A methionine sits on one strand of this site, with hydrophobic residues around it and two acidic side chains farther out. It belongs to our target, U6 snRNA-associated Sm-like protein LSm5, and our binder is a 90-residue minibinder. Nothing here has been assayed: every structure and every effect on binding is a model's prediction.

Target sequence: MSEQTETTTTVLPLEIIDKCIGSQIHVIMSSQDKEFVGKLVGFDDFVNMVLEDVTEYASNGEKVTTRSKMLLNGNHIAMLVPGGAGPQ

Starting binder: SFPHNYPIFLGNKNLLKIFKRILKSLVKFIKEEEVSKSEFLKIVEIVGKKKNFDEKSVKLFKKLFERLGFKKISKKYLKENVKQVEKRLQ

Computed backbone of the complex, before any changes:
């Protein structure tokens, strides 16, 4: 039995992400020129994430806004940097 | 612990395939064991044009590496990123 299922969210990186729960992470979106820095509260198998104490940055690195809590869609995340401080 | 701002490349399978191709092209193109971050980003542009990679994908790739907090990029580090992305695609 063979299966052509895409499994981009269930690989070894989830173990690393799990260790970041309660810690600051830097999230870079694959579109919309947005980046976020906040505390990772939790995530699911699709890497949809809940962040707290979030700072949103524009692509040029300027701080745009802050939010106490937000949900990020895993489909739109390009990269995570555990412990990342964000754009300079 | 993450001694070098270890990135975790995510995204859909198509984006990961593009990142893999760019990374592999960079590993082949870069002769030195280490290059400065500024030189690395120039090389990404050169390779992107030479291999006809999509401009939006090259811009995203550059942004991802600009956000990493180190000043030099090693060939070893690029090879490790290739392995990470390949594992995500399997």
């Amino acid at each position: 039995m063979s299966e052509q299922t895409e499994t981009t969210t269930t690989v070894l990186p989830l173990e690393i992400i799990d260790k970041c729960i309660g810690s600051q992470i830097h999230v870079i979106m694959s579109s919309q020129d947005k980046e976020f820095v906040g505390k990772l509260v939790g995530f699911d198998d699709f890497v949809n994430m809940v962040l707290e104490d979030v700072t949103e940055y524009a692509s040029n690195g300027e701080k745009v806004t802050t939010r106490s809590k937000m949900l990020l869609n895993g489909n739109h995340i390009a990269m995570l940097v555990p412990g990342g401080a964000g754009p300079q | 612990s993450f001694p070098h701002n270890y990135p975790i490349f995510l995204g859909n399978k198509n984006l990961l395939k593009i990142f893999k191709r760019i990374l592999k092209s960079l590993v082949k193109f870069i002769k030195e064991e280490e290059v400065s971050k500024s030189e690395f980003l120039k090389i990404v542009e050169i390779v992107g044009k030479k291999k006809n990679f999509d401009e939006k994908s090259v811009k995203l790739f550059k942004k991802l590496f600009e956000r990493l907090g180190f000043k030099k990029i090693s060939k070893k580090y690029l090879k490790e990123n290739v392995k990470q992305v390949e594992k995500r695609l399997q």

All mutations are in the binder. Each mutant is built on, and compared with, the parent sequence, meaning the best design so far.

## Mutant 1: positions 2 and 12

Note that Phe2→Pro with Asn12→Pro is expected to leave the complex about as strong as before. In the binder's opening loop, Phe2 rests against target Ile16 and Pro82, whereas proline only grazes the latter. Loop residue 12 gains a faint contact with target Asn75. The ring appears dispensable here, but we keep the parent sequence.

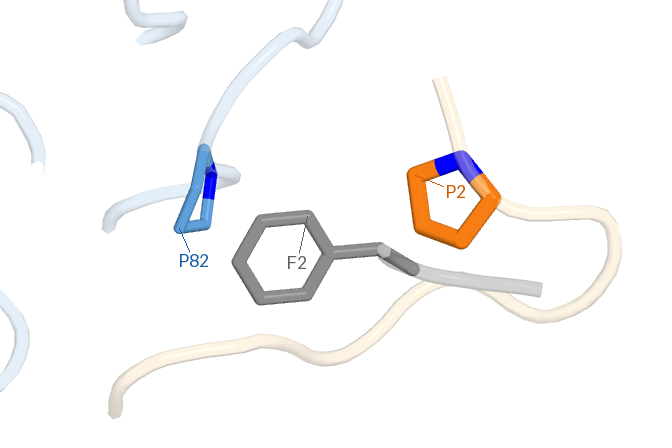
Phe2→Pro near target Pro82, with the old binder laid onto the new pose, the old side chain gray, the new one orange and the target blue. Each close-up shows one of several predicted models, with close polar atoms joined by dashes; the text goes by what most predictions agree on, which may be fewer bonds.

## Mutant 2: positions 2 and 8

Applying Phe2→Ile and Ile8→Phe yields a looser predicted binder. Ile8 normally lies against target Ile16 and Pro82 and makes a backbone hydrogen bond with target Leu80. The mutant cannot be placed reliably, so crowding by the larger ring is only a guess.

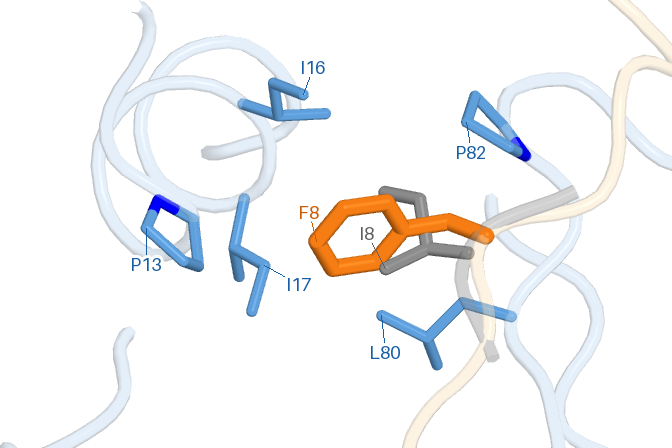
Ile8→Phe among target Pro13, Ile16, Ile17, Leu80 and Pro82.

## Mutant 3: positions 12 and 63

Computed binding strength for Asn12→Pro with Lys63→Arg seems far higher than for the parent sequence. On helix 3, Lys63 merely brushes the target, while arginine forms salt bridges with target Asp33 and Glu35 and leans on target Ser59. Its broad guanidinium group plausibly spans both acids. Pro12 makes only glancing contacts, though this mutant alone cannot divide the credit. Both mutations carry forward.

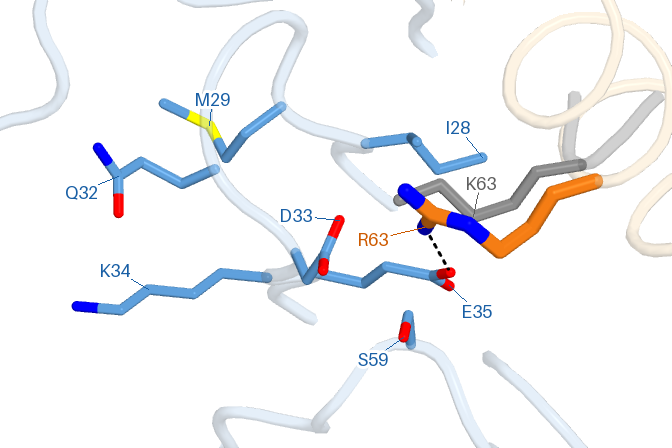
Lys63→Arg with target Asp33, Glu35, Ser59 and their neighbours.

## Mutant 4: positions 68 and 89

The binder bearing Leu68→Arg and Leu89→Phe is predicted to engage the target less tightly than the parent sequence does. Loop residue 68 trades hydrophobic contact with target Met79 and Val81 for a hydrogen bond to target His26. Its neighbour Arg67 loses packing against target His26, Ile28 and Glu35. These losses probably outweigh the gains, which include Phe89 on helix 4 settling against target Thr10.

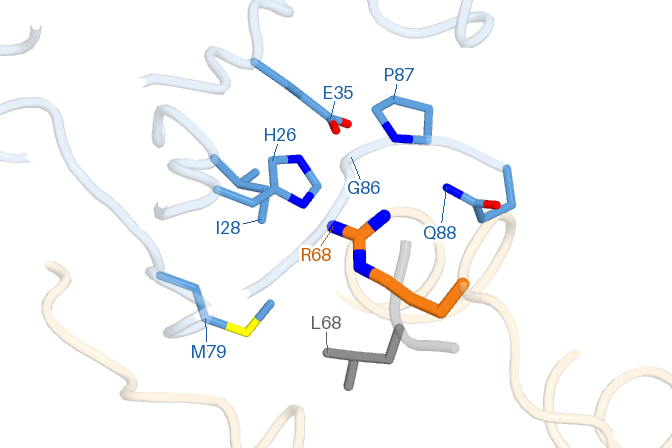
Leu68→Arg near target His26, Ile28, Glu35 and Met79, with the old binder laid onto the new pose.

## Mutant 5: position 64

Note that Leu64→Tyr is expected to weaken the complex greatly. This helix 3 leucine covers target Ile28 and Met79, and tyrosine keeps only the methionine contact. The binder shifts, and Arg63 loses its bridge to target Asp33. The rigid ring is probably too bulky for this space.

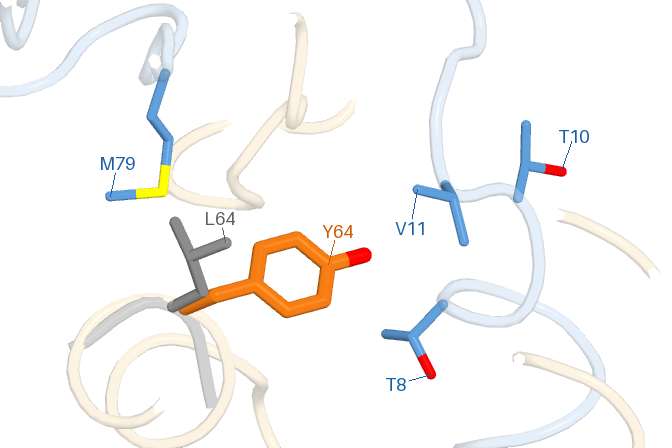
Leu64→Tyr near target Thr8, Thr10, Val11 and Met79, with the old binder laid onto the new pose.

## Mutant 6: position 65

Phe65→Met, applied to this binder, yields tighter predicted binding and carries forward. Neither side chain at this helix 3 position stays in contact with the target. Elsewhere, binder Leu16 meets target Thr10, and binder Gly11 loses its backbone hydrogen bond with target Ile77. The contacts do not explain the gain; repacking within the binder is one possibility.

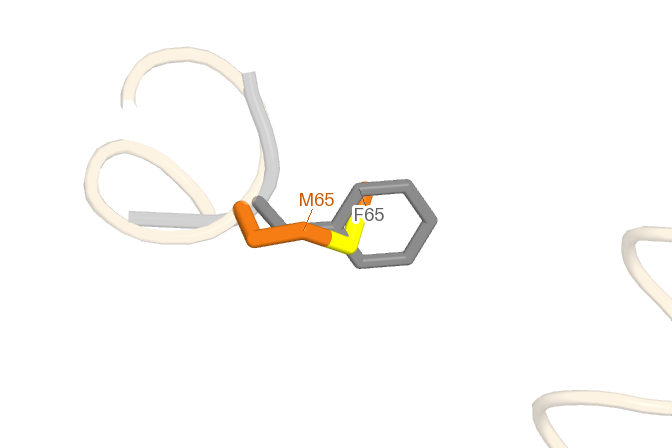
Phe65→Met, with no target residue close enough to draw.

## Mutant 7: positions 67 and 88

Modelled binding strength for Arg67→Met with Arg88→Ile seems far lower than for the parent sequence. Arg67, on helix 3, lies across target His26, Ile28 and Pro87, forms a salt bridge with target Glu35 and hydrogen-bonds to the backbone of target Ser59. Arg88, on helix 4, contacts target Val11 and Pro13. No dependable pose emerges. Methionine cannot replace those polar bonds, a likely cause, but either mutation may contribute.

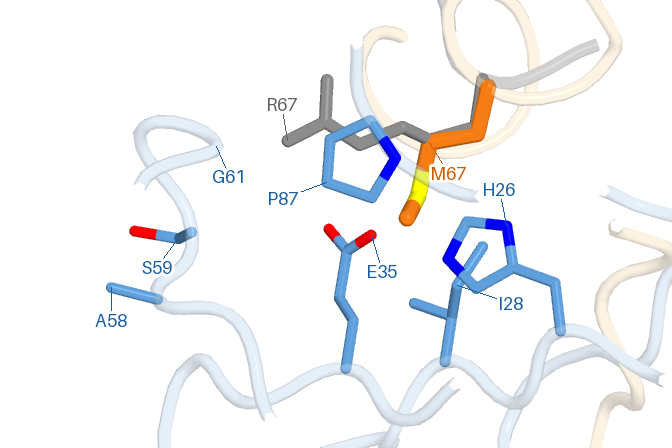
Arg67→Met laid onto the earlier pose, near target His26, Ile28, Glu35, Ser59 and Pro87.

## Mutant 8: positions 13 and 90

The binder bearing Lys13→Arg and Gln90→Met is predicted to engage the target about as tightly as the parent sequence, which stays. Position 13, on helix 1, lets go of target Thr10, and the terminal residue no longer skims target Val11. These contacts seem to matter little.

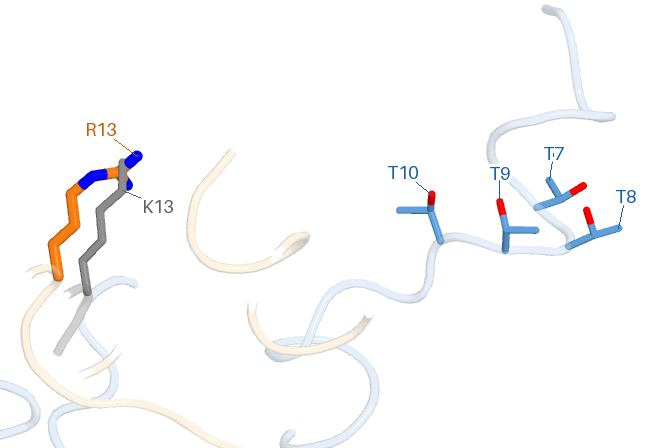
Lys13→Arg beside target Thr7, Thr8, Thr9 and Thr10.

## Mutant 9: positions 63 and 87

Note that Arg63→Gln with Lys87→Trp is expected to weaken the complex severely. Neutral glutamine gives up the salt bridges to target Asp33 and Glu35, and the binder moves. Trp87, on helix 4, gains packing against target Thr10, Leu12 and Pro13, which apparently cannot make up for the lost charge pairing.

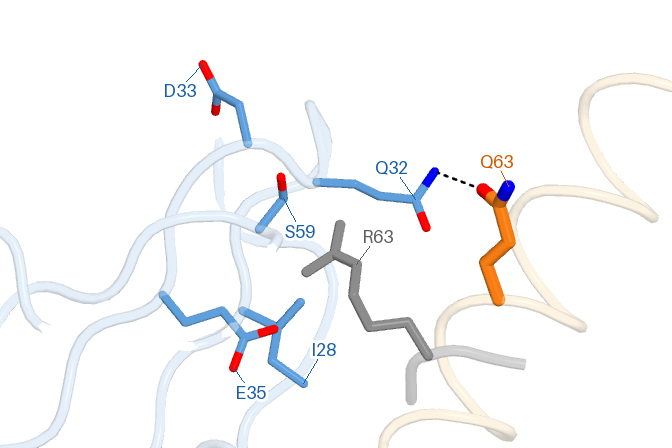
Arg63→Gln near target Ile28, Gln32, Asp33, Glu35 and Ser59.

## Mutant 10: position 67

Arg67→Lys yields a much looser binder in the prediction. Lysine retains the salt bridge with target Glu35 but loses target His26, Ile28 and Pro87, along with the hydrogen bond to target Ser59, and the pose changes. Charge alone thus seems insufficient: arginine also offers a flat face for packing and more hydrogen-bond donors.

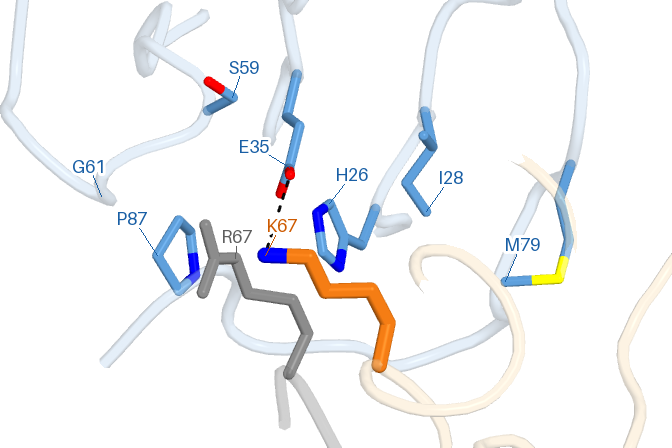
Arg67→Lys near target His26, Ile28, Glu35, Ser59 and Pro87.

## Mutant 11: position 3

Predicted binding strength for Pro3→Tyr seems lower than for the parent sequence. The loop proline hardly reaches target Pro82, while tyrosine rests on target Gly84 and hydrogen-bonds to the backbone of target Gly86. Other contacts rearrange: some form, but binder Phe2 leaves target Pro82 and binder Leu10 leaves target Pro13. Proline may help by holding the loop's shape.

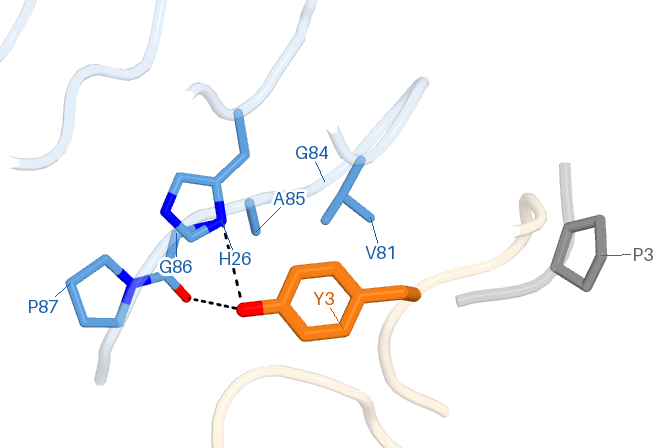
Pro3→Tyr near target Gly84, Ala85 and Gly86, with the old binder laid onto the new pose.

## Mutant 12: position 64

The binder bearing Leu64→Ile is predicted to engage the target far less tightly than the parent sequence does. Isoleucine still meets target Ile28 and Met79, although binder Leu68 loses the latter. So small a change in contacts hardly explains the drop. Branching next to the backbone may suit this helix poorly.

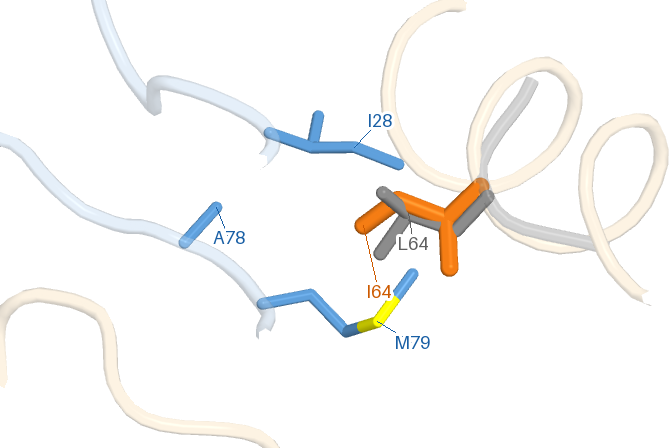
Leu64→Ile beside target Ile28, Ala78 and Met79.

## Mutant 13: position 63

Note that Arg63→Lys is expected to weaken the complex sharply. Lysine keeps the charge but holds none of arginine's contacts with target Asp33, Glu35 and Ser59. Because Pro12 remains, this reversal isolates position 63 and supports arginine as the main source of the gain in mutant 3.

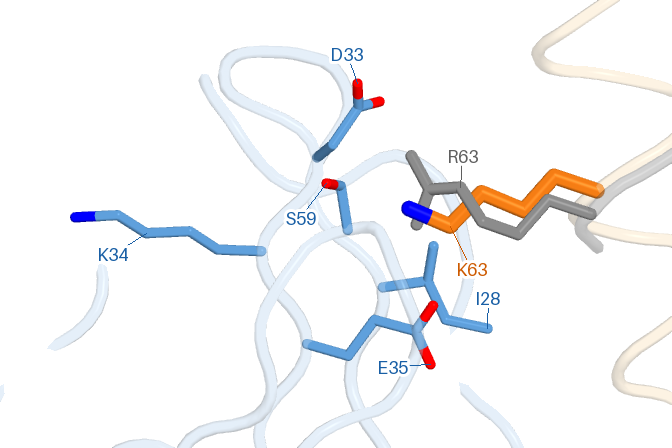
Arg63→Lys near target Ile28, Asp33, Lys34, Glu35 and Ser59.

## Mutant 14: positions 63 and 87

Arg63→Glu and Lys87→Arg, applied together, yield a far looser predicted binder whose placement is uncertain. Glutamate would face target Asp33 and Glu35, so repulsion among like charges is the likely cause. Lys87 only grazes target Val11 in the parent sequence, and its mutation cannot be judged separately.

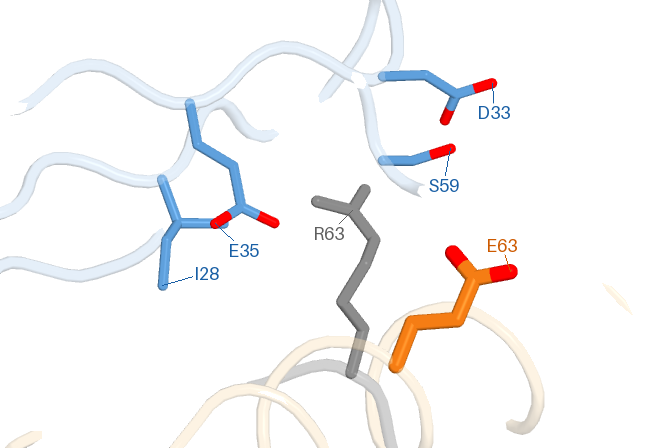
Arg63→Glu laid onto the earlier pose, near target Ile28, Asp33, Glu35 and Ser59.

## Mutant 15: positions 10 and 64

Computed binding strength for Leu10→Ile with Leu64→Met seems higher than for the parent sequence. Loop residue 10 exchanges target Pro13 for target Val47, keeping target Ile77 and Leu80 and its backbone bond with target Ala78. Binder Gly11 regains its bond with target Ile77, and binder Ile8 reaches target Ile17. Met64 still covers target Ile28 and Met79; its flexible, unbranched chain may fit where tyrosine and isoleucine struggle. Neither mutation is tested alone, and both carry forward.

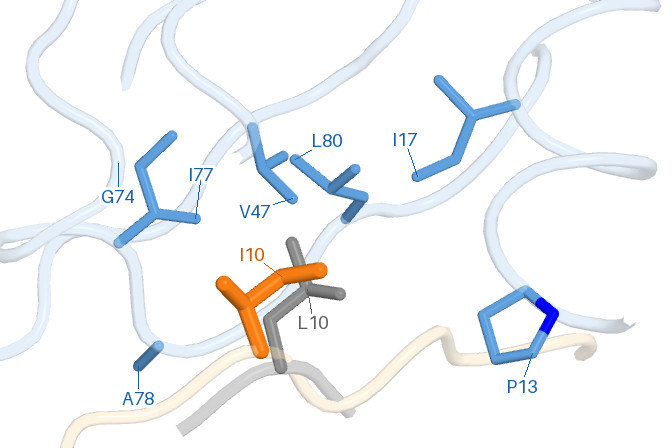
Leu10→Ile among target Pro13, Val47, Ile77, Ala78 and Leu80.

## Mutant 16: position 47

The binder bearing Val47→Leu is predicted to engage the target about as tightly as the parent sequence, which we keep. This helix 2 position has no lasting target contact with either side chain. Binder Phe2 slips off target Lys19, Cys20 and Pro82, again suggesting that its packing is secondary.

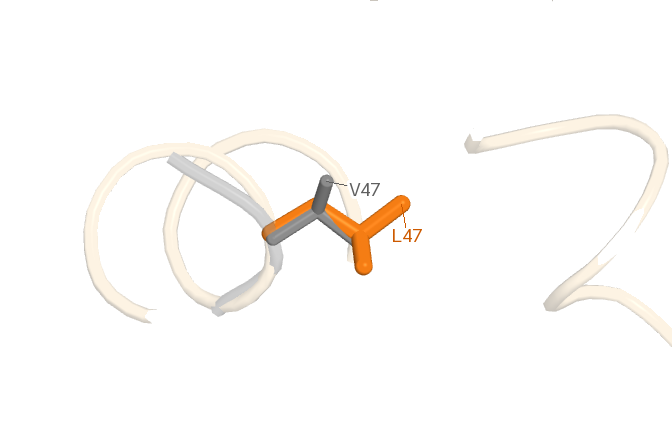
Binder Val47→Leu, with no target residue close enough to draw.

## Mutant 17: positions 12 and 28

Note that Pro12→Asn with Lys28→Glu is expected to leave the complex's strength essentially unchanged. Position 12 swaps faint contacts with target Ser30, Asn75 and Ile77 for one with target Thr10, while position 28, on helix 1, stays off the interface. Proline looks optional, consistent with mutant 1. The parent sequence stays.

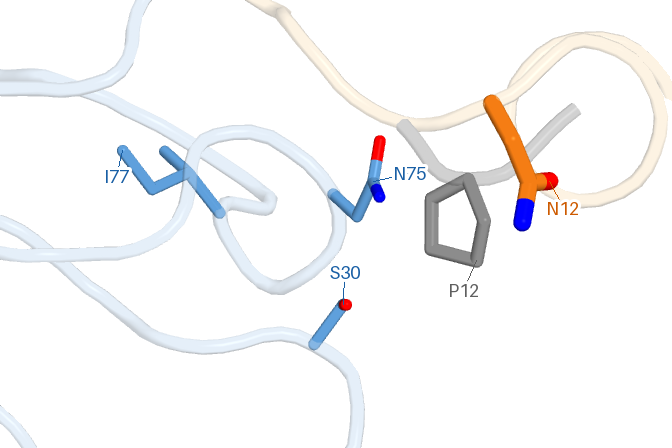
Pro12→Asn near target Ser30, Asn75 and Ile77.

## Mutant 18: positions 60 and 63

Applying Leu60→Met and Arg63→Leu yields a much looser predicted binder. On helix 3, residue 60 moves from target Ser30 to target Gln32, and Leu63 makes no stable contact. The missing salt bridges are the probable cause, as with the other replacements of Arg63.

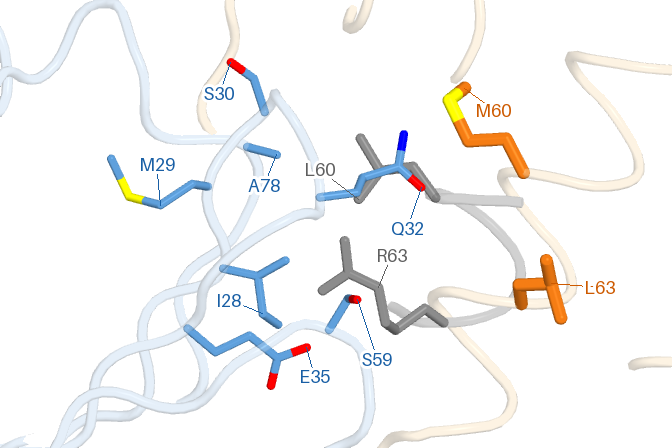
Arg63→Leu and Leu60→Met near target Ser30, Gln32, Glu35 and Ser59.

## Mutant 19: positions 60 and 67

Modelled binding strength for Leu60→Gln with Arg67→Phe seems far lower than for the parent sequence, and no trustworthy pose results. Phenylalanine is flat but cannot pair with target Glu35 or hydrogen-bond to target Ser59. Replacing the leucine that rests on target Ser30 may add to the loss.

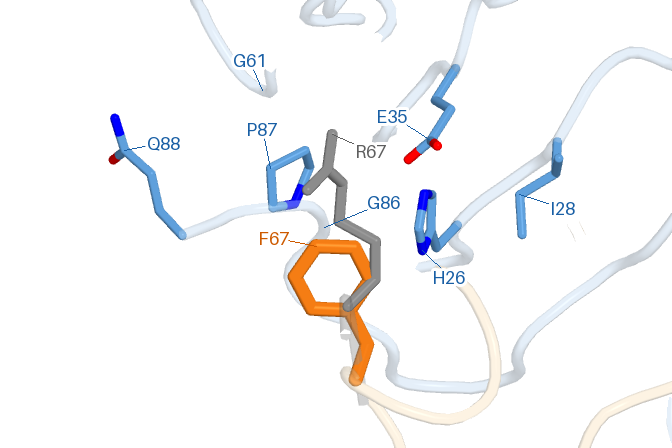
Arg67→Phe near target His26, Ile28, Glu35 and Pro87.

## What this target wants

The best design is mutant 15, which has a confidently modelled interface and is predicted to bind far better than the start. It carries Leu10→Ile, Asn12→Pro, Lys63→Arg, Leu64→Met and Phe65→Met.

Final binder: SFPHNYPIFIGPKNLLKIFKRILKSLVKFIKEEEVSKSEFLKIVEIVGKKKNFDEKSVKLFKRMMERLGFKKISKKYLKENVKQVEKRLQ

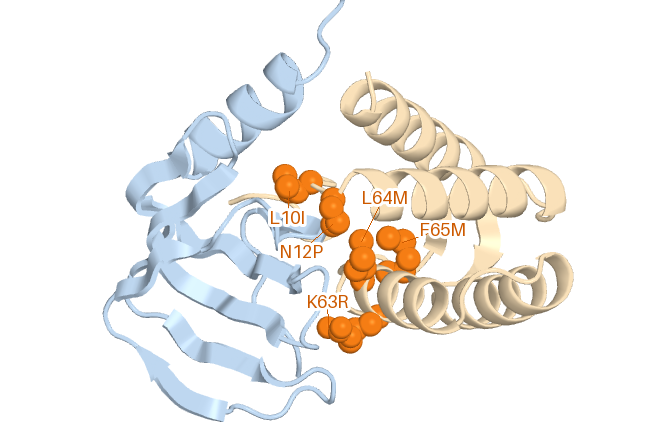
The whole final complex, with the target pale blue, the binder pale orange and side chains that differ from the start as orange spheres.

The predictions favor, above all, two arginines on helix 3. Arg63 bridges target Asp33 and Glu35, while Arg67 pairs with target Glu35 and lies across target His26, Ile28 and Pro87. Beside them, methionine or leucine at binder position 64 and leucine at 68 cover the patch formed by target Ile28, Met79 and Val81. Methionine is preferred to phenylalanine at binder position 65, for reasons that remain unclear.

The other anchor is the binder's opening loop, where residues 8, 10 and 11 make backbone hydrogen bonds with target Leu80, Ala78 and Ile77. The favored design has aliphatic side chains at binder positions 8 and 10 and proline at 3, whereas positions 2 and 12 appear tolerant.

The predictions argue most strongly against replacing either arginine, even with lysine, and against tyrosine or isoleucine at binder position 64. They also disfavor tyrosine at 3 and, on the less certain evidence of double mutants, phenylalanine at 8 and arginine at 68.